# Reading a nanobody interface on bacterial thioredoxin

The target is a bacterial thioredoxin, a small protein that reduces disulfides through the cysteines of its WCGPC motif.

Target sequence: MAVEYTDANFKEKVLDSEKLTMVDFWAEWCGPCRAIGPVVEELSKEYNGSVNIGKVNVDQNPQLSINYGITSIPAIIFVKGGKVVDKLVGAQPKSNFVKKIEALK

The binder is a 118-residue nanobody that starts as: ELQLVESGGGLVQAGGSLTVSCAASGFTISDYNMHWSRQAPGKERELVATIKRKGSTAYADTVKGRFTISRDNAKNTLYLQMNSLKPEDTAMYYCARFDASDGEQDYWGQGTQVTVSG

Co-folded model of the target and the binder:
Amino acid sequence: MAVEYTDANFKEKVLDSEKLTMVDFWAEWCGPCRAIGPVVEELSKEYNGSVNIGKVNVDQNPQLSINYGITSIPAIIFVKGGKVVDKLVGAQPKSNFVKKIEALK
Amino acid sequence: ELQLVESGGGLVQAGGSLTVSCAASGFTISDYNMHWSRQAPGKERELVATIKRKGSTAYADTVKGRFTISRDNAKNTLYLQMNSLKPEDTAMYYCARFDASDGEQDYWGQGTQVTVSG
């Protein structure tokens, strides 16, 4: 299942990980964000054990929003080796996420 | 209709202080996450401070401890108090509403210039 990333756990769960991490920035009031939620959950099951997949609620995690320059949502970042290695903005089909993951993992 | 008007910029010596303001009309700022960004010539726009709908705040590392974002809901106005200013803080400062759409809606005003000499 998709992991909940927070201002408090992001370093441990994402930055310190050697695995590729896909991070979905969302909020409850964001209609398009809810459309990609099921896709993110599917991917978290499919890549369990090989790619970290999780979500950040931007209302509850203001520091992460600002650290990664998130000014609109949905926004997806891909982190590897403690660095952002790619970004997707806006709702995307599942195949685009898979292409990014396979290229980056 | 929807309007964000930044003001209060100017020329300040290094080490000085300045407050910039952003008057909003057409919407209620406390219903939204709001932020300040800045852009220096030849640089990409940098997000410097955010205030969330419920009041929590965060800052870019480059300004943390020196800048304070706040709002006055009665005046529908966002503020950025800038202390211990450095030449590196020289930029056009913009307030904006955090948007929730596939195509970002541009709710930026014209900005207010802050120039730090020193």

The site on the target covers the active-site segment W29 to P32, a loop and helix from V58 to I66, a loop from G69 to P74, and nearby G90 and A91. Numbering is sequential along each chain and follows no antibody scheme. All structures and binding effects here are computed, not measured.

Every substitution is in the binder, and each variant is compared with the parent sequence, meaning the best design so far.

## CDR2 and the surface around target P62

In the variant with K to I at position 52, predicted recognition of the target is improved over the parent sequence. The CDR2 lysine hydrogen bonds to target S65 and the backbone of V58, and rests against P62. Isoleucine keeps only the P62 contact, and binder T50 now meets that proline too. A compact hydrophobic group probably suits the proline ring better than a charge that must shed water. I52 is carried forward.

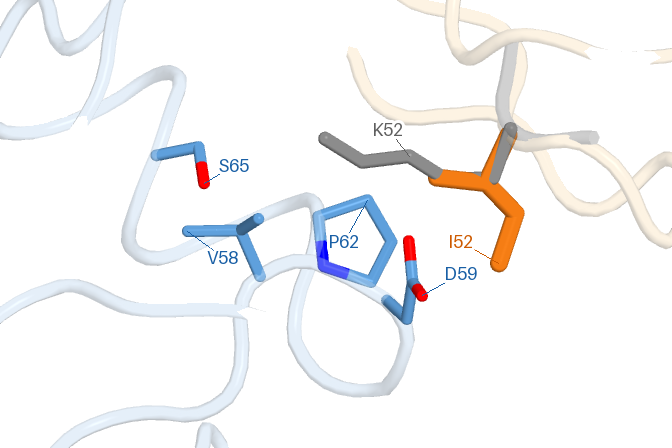
K to I at position 52, with the old side chain in gray, the new one in orange, and target V58, D59, P62 and S65 in blue. Here and below, any dashes link polar atoms that lie close in one sampled model; a bond that most other predictions lack is treated as absent in the text.

The predicted binding outcome for A to I at position 58, against the parent sequence, is a large loss. This CDR2 alanine lies against target P62 and Q63, and with isoleucine the complex cannot be modelled reliably. There may be too little room beside the helix for a large branched side chain.

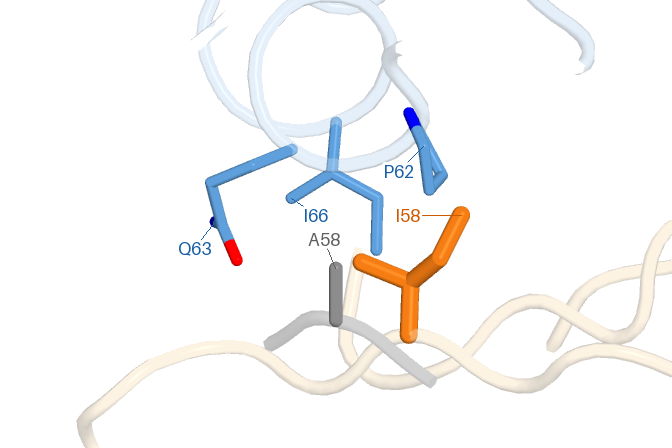
A to I at position 58, with target P62, Q63 and I66.

Taken together, R to L at position 53 and Q to L at position 105 are a predicted setback. In CDR2, R53 leans on target W29 and forms a salt bridge with D59, while leucine holds on to neither. In CDR3, L105 and G103 gain backbone hydrogen bonds with target T71 and I73, respectively, but binder H35 loses T71 and F98 loses V58 and I70. Either substitution could be responsible for the drop.

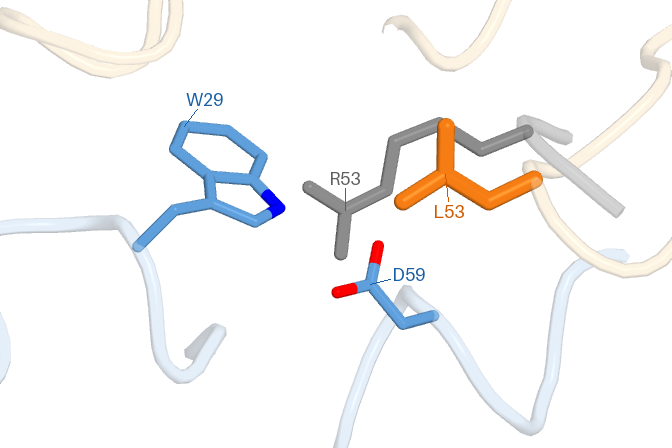
R to L at position 53, with target W29 and D59.

With A to V at position 58 and Q to G at position 105, the modelled bond with the target is weaker than in the parent sequence. Valine reaches target I66 as well as P62 and Q63, and glycine gives up a glancing contact with S72. Meanwhile binder H35, L47 and T50 lose touch with target T71, G69 and P62, respectively. Extra bulk at 58 may push the surfaces apart, although the glycine could also contribute.

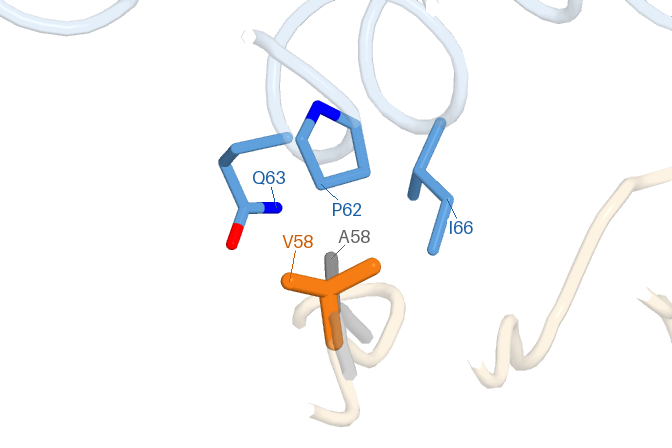
A to V at position 58, with target P62, Q63 and I66.

## CDR3, its neighbours and the target's T71 loop

If you change F to S at position 98 and G to F at position 103, predicted binding stays about where it is. F98 spreads across target V58 and I70 through I73, whereas serine touches only W29, and the new F103 merely grazes V89. Binder D99 gains a backbone hydrogen bond with target T71, while T50 loses P62. The contacts do not explain why giving up so much packing costs so little. The parent sequence stays.

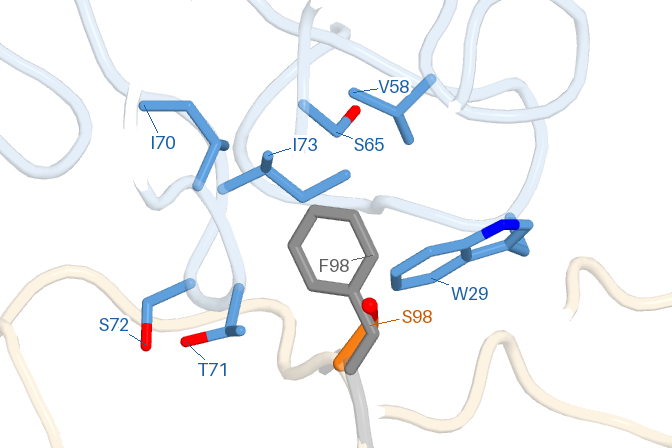
F to S at position 98, with target W29, V58, S65 and I70 through I73.

In the variant with T to D at position 50 and S to G at position 101, computed recognition is poorer than in the parent sequence. D50 in CDR2 still sits against target P62 and I66, and G101 keeps the backbone hydrogen bond with I73. Binder D99 gains contacts with target T71 and S72, but A100 loses C30. A carboxylate against nonpolar side chains is a plausible cost, though it is not tested alone.

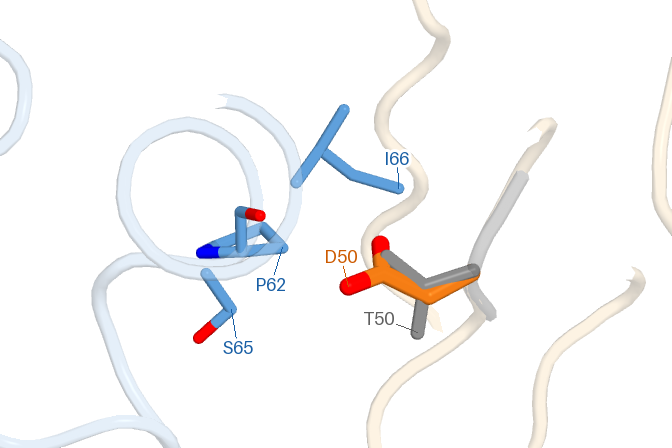
T to D at position 50, with target P62, S65 and I66.

The expected binding outcome for F to N at position 98 plus S to T at position 101 is a wash. Asparagine trades the ring's broad packing for contact with target T71, including a hydrogen bond to its backbone. Threonine keeps the backbone bond with I73 and adds contact with S72. These additions may offset the lost ring, but neither substitution is kept.

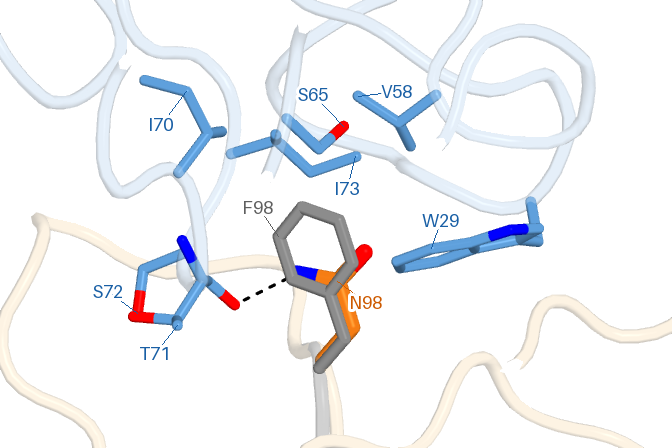
F to N at position 98, with target W29, V58, S65 and I70 through I73.

D to G at position 106 comes out as a neutral change in predicted binding. The aspartate only brushes target T71 and S72, and glycine makes no lasting contact. This end of CDR3 seems peripheral, and the parent sequence is unchanged.

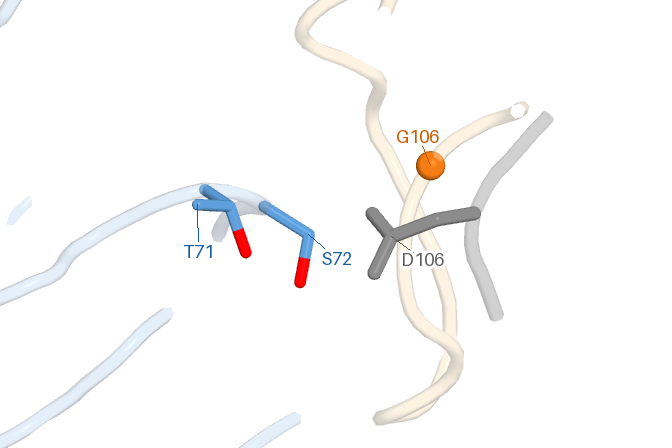
D to G at position 106, with target T71 and S72.

## The CDRs around target W29 and V58 to Q63

With N to D at position 33 and T to P at position 50, the predicted bond is far weaker than in the parent sequence. N33 in CDR1 hydrogen bonds to target D59, and T50 lies against P62 and I66, but the variant yields no trustworthy binding geometry. Aspartate could repel D59, and proline could distort the strand leading into CDR2. Their effects cannot be separated here.

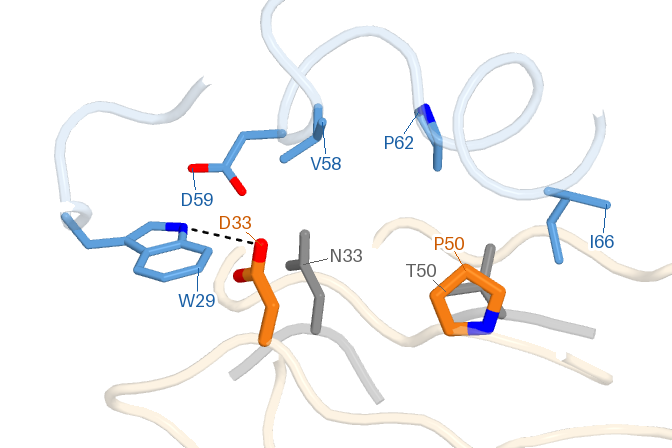
N to D at position 33 and T to P at position 50, with target W29, V58, D59, P62 and I66.

If you change R to T at position 53, modelled binding roughly stays put. Threonine loses both the contact with target W29 and the salt bridge with D59. Exposed salt bridges often contribute little net energy because water competes for both charges, which may be the case in this background. The parent sequence keeps R53.

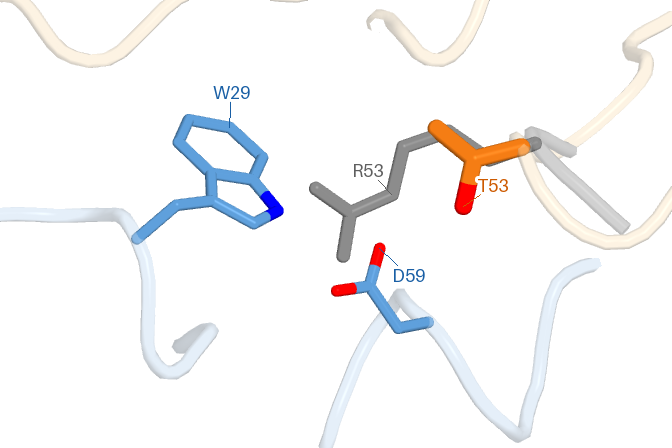
R to T at position 53, with target W29 and D59.

In the variant with A to S at position 58 and D to S at position 102, predicted recognition is poorer than in the parent sequence. S58 meets target P62 and Q63 just as alanine does. In CDR3, S102 retains faint contacts with P32 and G90 but drops those with V89 and A91, and binder D99 gains a backbone bond with target T71. These small shifts offer no clear cause.

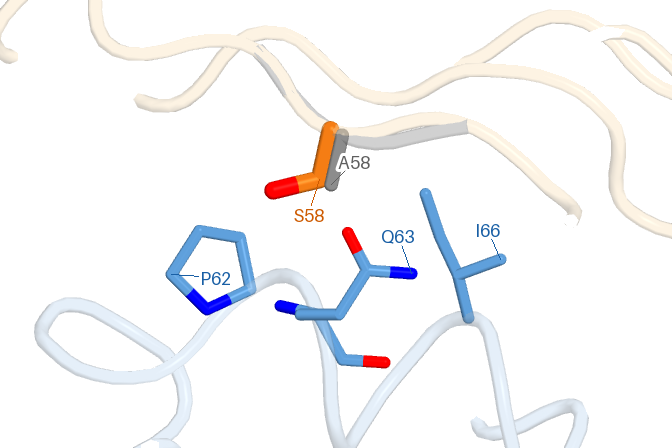
A to S at position 58, with target P62, Q63 and I66.

The computed binding outcome for N to I at position 33 plus A to G at position 100 is a gain over the parent sequence. Position 33 exchanges its hydrogen bond to target D59 for nonpolar contact with V58. A100 rests on target W29 and C30, whereas glycine skims W29 through P32 and I73. Backbone bonding shifts too, as binder D99 gains target T71 and S101 loses I73. Better hydrophobic matching and a more pliable CDR3 could both help, and the substitutions are carried forward together.

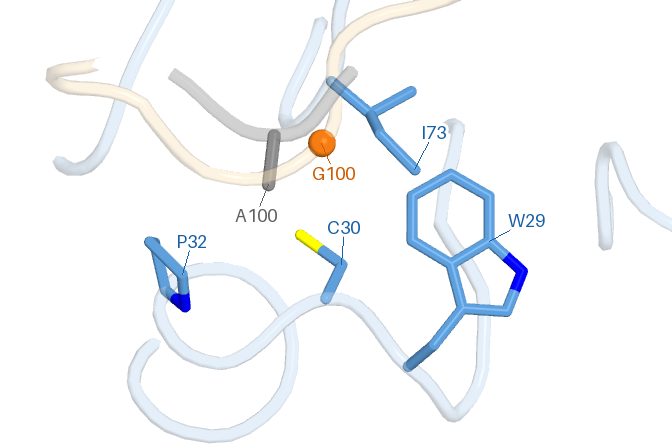
A to G at position 100, with target W29, C30, P32 and I73.

Changing I to K at position 52 is a large predicted setback. Isoleucine sits against target P62, and restoring the original lysine leaves no dependable model of the complex. Since lysine is accommodated in the starting design, context appears to matter. Perhaps I33 makes the surroundings too nonpolar for a charge.

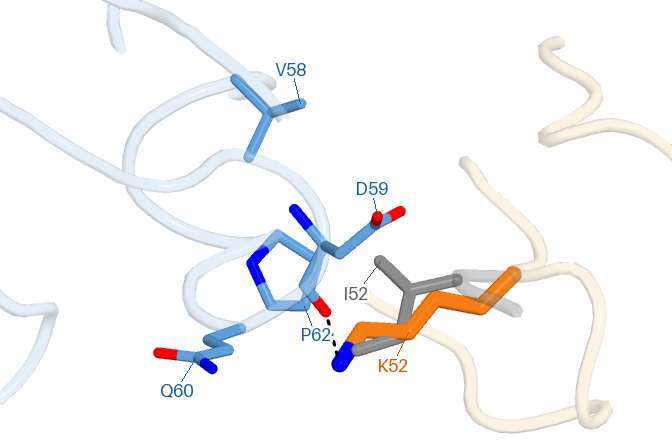
I to K at position 52, with target V58, D59, Q60 and P62.

With R to Y at position 53, the modelled bond is far weaker than in the parent sequence. Tyrosine still touches target D59, but it cannot form the salt bridge and loses W29. Threonine sheds those interactions with no clear penalty in the earlier background, so either the rigid ring fits poorly or arginine matters more once I33 and G100 are present.

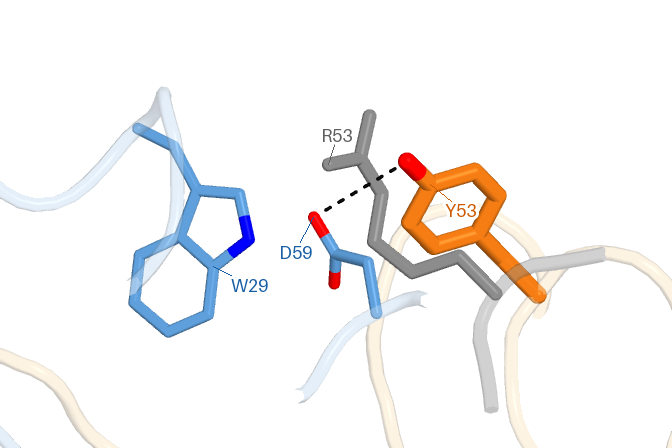
R to Y at position 53, with target W29 and D59.

## The target's I66 helix and active-site rim

If you change T to I at position 50, predicted binding goes up. Isoleucine keeps the contacts with target P62 and I66 and extends to S65. Binder I33 also gains contact with target D59, and D99 forms a hydrogen bond to S72. Isoleucine is branched like threonine but larger and without the hydroxyl, so it probably covers this largely nonpolar helix face better. I50 joins the parent sequence.

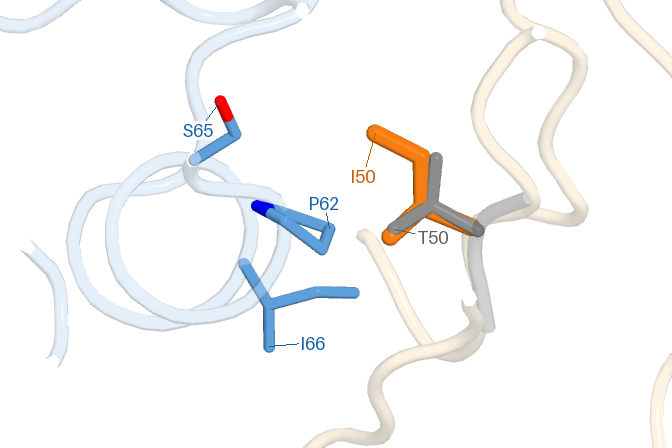
T to I at position 50, with target P62, S65 and I66.

In the variant with S to R at position 101, expected recognition is poorer than in the parent sequence. Serine lightly touches target P32 and I73, and arginine finds no stable partner. Next door, binder D102 loses its packing against P32 and P74 and its backbone bond with I73, suggesting that the long side chain unsettles the CDR3 tip.

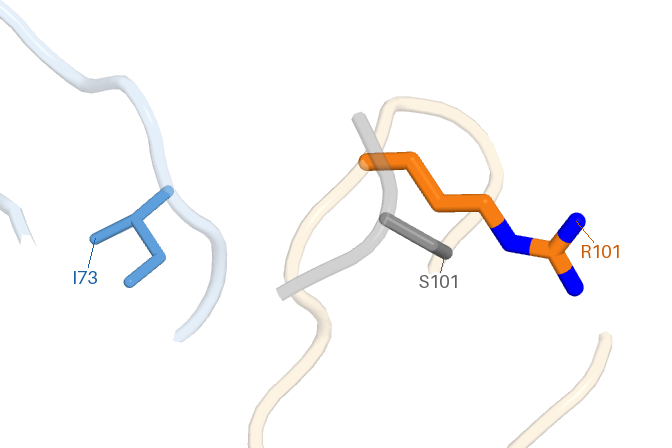
S to R at position 101, with target I73.

The predicted binding outcome for R to Y at position 53, now with I50 in the parent sequence, is a loss. Simple contact with target D59 again replaces the salt bridge and the W29 packing, and binder D102 also loses its backbone bond with I73. A penalty in both backgrounds suggests that tyrosine is a poor match here.

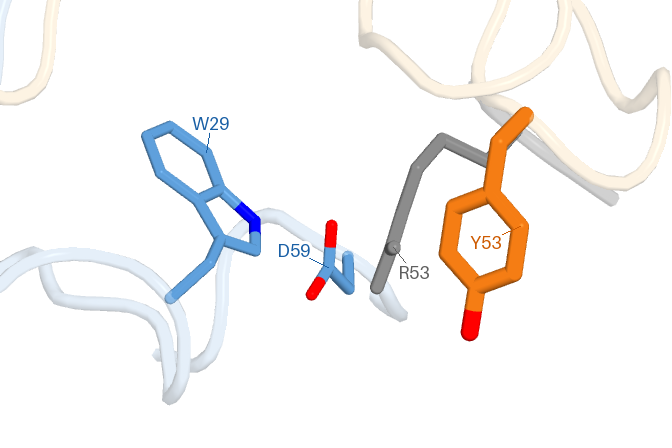
R to Y at position 53, shown beside target W29 and D59.

D to E at position 102 is a computed setback. D102 nestles against target P32, P74 and G90, shares a backbone hydrogen bond with I73, and hydrogen bonds to the backbone of A91. Glutamate maintains none of this. Since the charge is the same, the extra methylene probably spoils a close geometric fit.

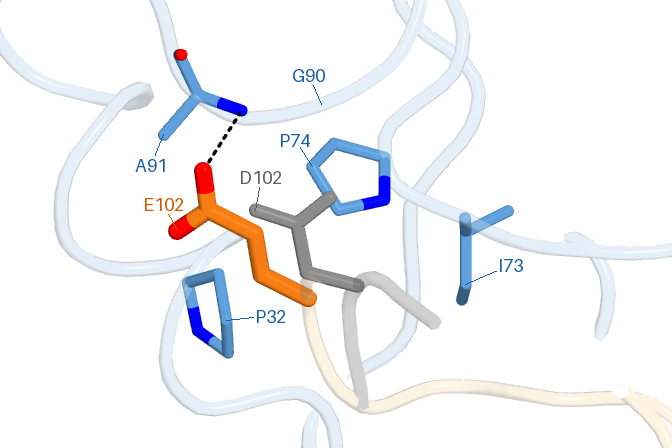
D to E at position 102, with target P32, I73, P74, G90 and A91.

## The interface as a whole

The best design carries I33, I50, I52 and G100. Its interface is modelled with confidence, and it is predicted to bind far better than the starting nanobody.

Final sequence: ELQLVESGGGLVQAGGSLTVSCAASGFTISDYIMHWSRQAPGKERELVAIIIRKGSTAYADTVKGRFTISRDNAKNTLYLQMNSLKPEDTAMYYCARFDGSDGEQDYWGQGTQVTVSG

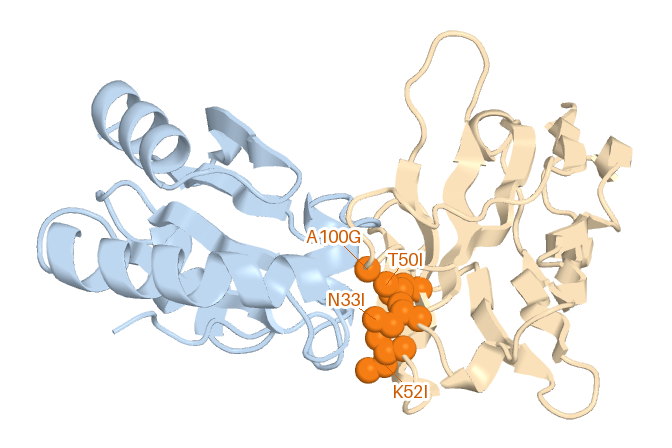
The final complex, with the target in pale blue, the binder in pale orange, and side chains that differ from the start as orange spheres.

The predictions favor hydrophobic side chains over the target's V58, P62 and I66. Isoleucine helps individually at binder positions 50 and 52, while I33 is supported only together with G100. Beside the helix, alanine is preferred at 58, and the Y59 backbone hydrogen bonds to target Q63. Framework L47 covers target I66, G69 and T71, with H35 also meeting T71. R53 spans target W29 and D59, although threonine does about as well in an earlier background.

In CDR3, the predictions favor backbone pairing with the target's T71 to I73 stretch through D99 and D102, small residues at 100 and 101, and the short reach of aspartate at 102. F98 packs broadly, yet variants that replace it alongside another substitution break even, so the ring may be dispensable.

The predictions argue against lysine at 52, bulk at 58, tyrosine at 53, arginine at 101 and glutamate at 102. Aspartate at 33 and aspartate or proline at 50 also look best avoided, though that evidence comes only from paired substitutions.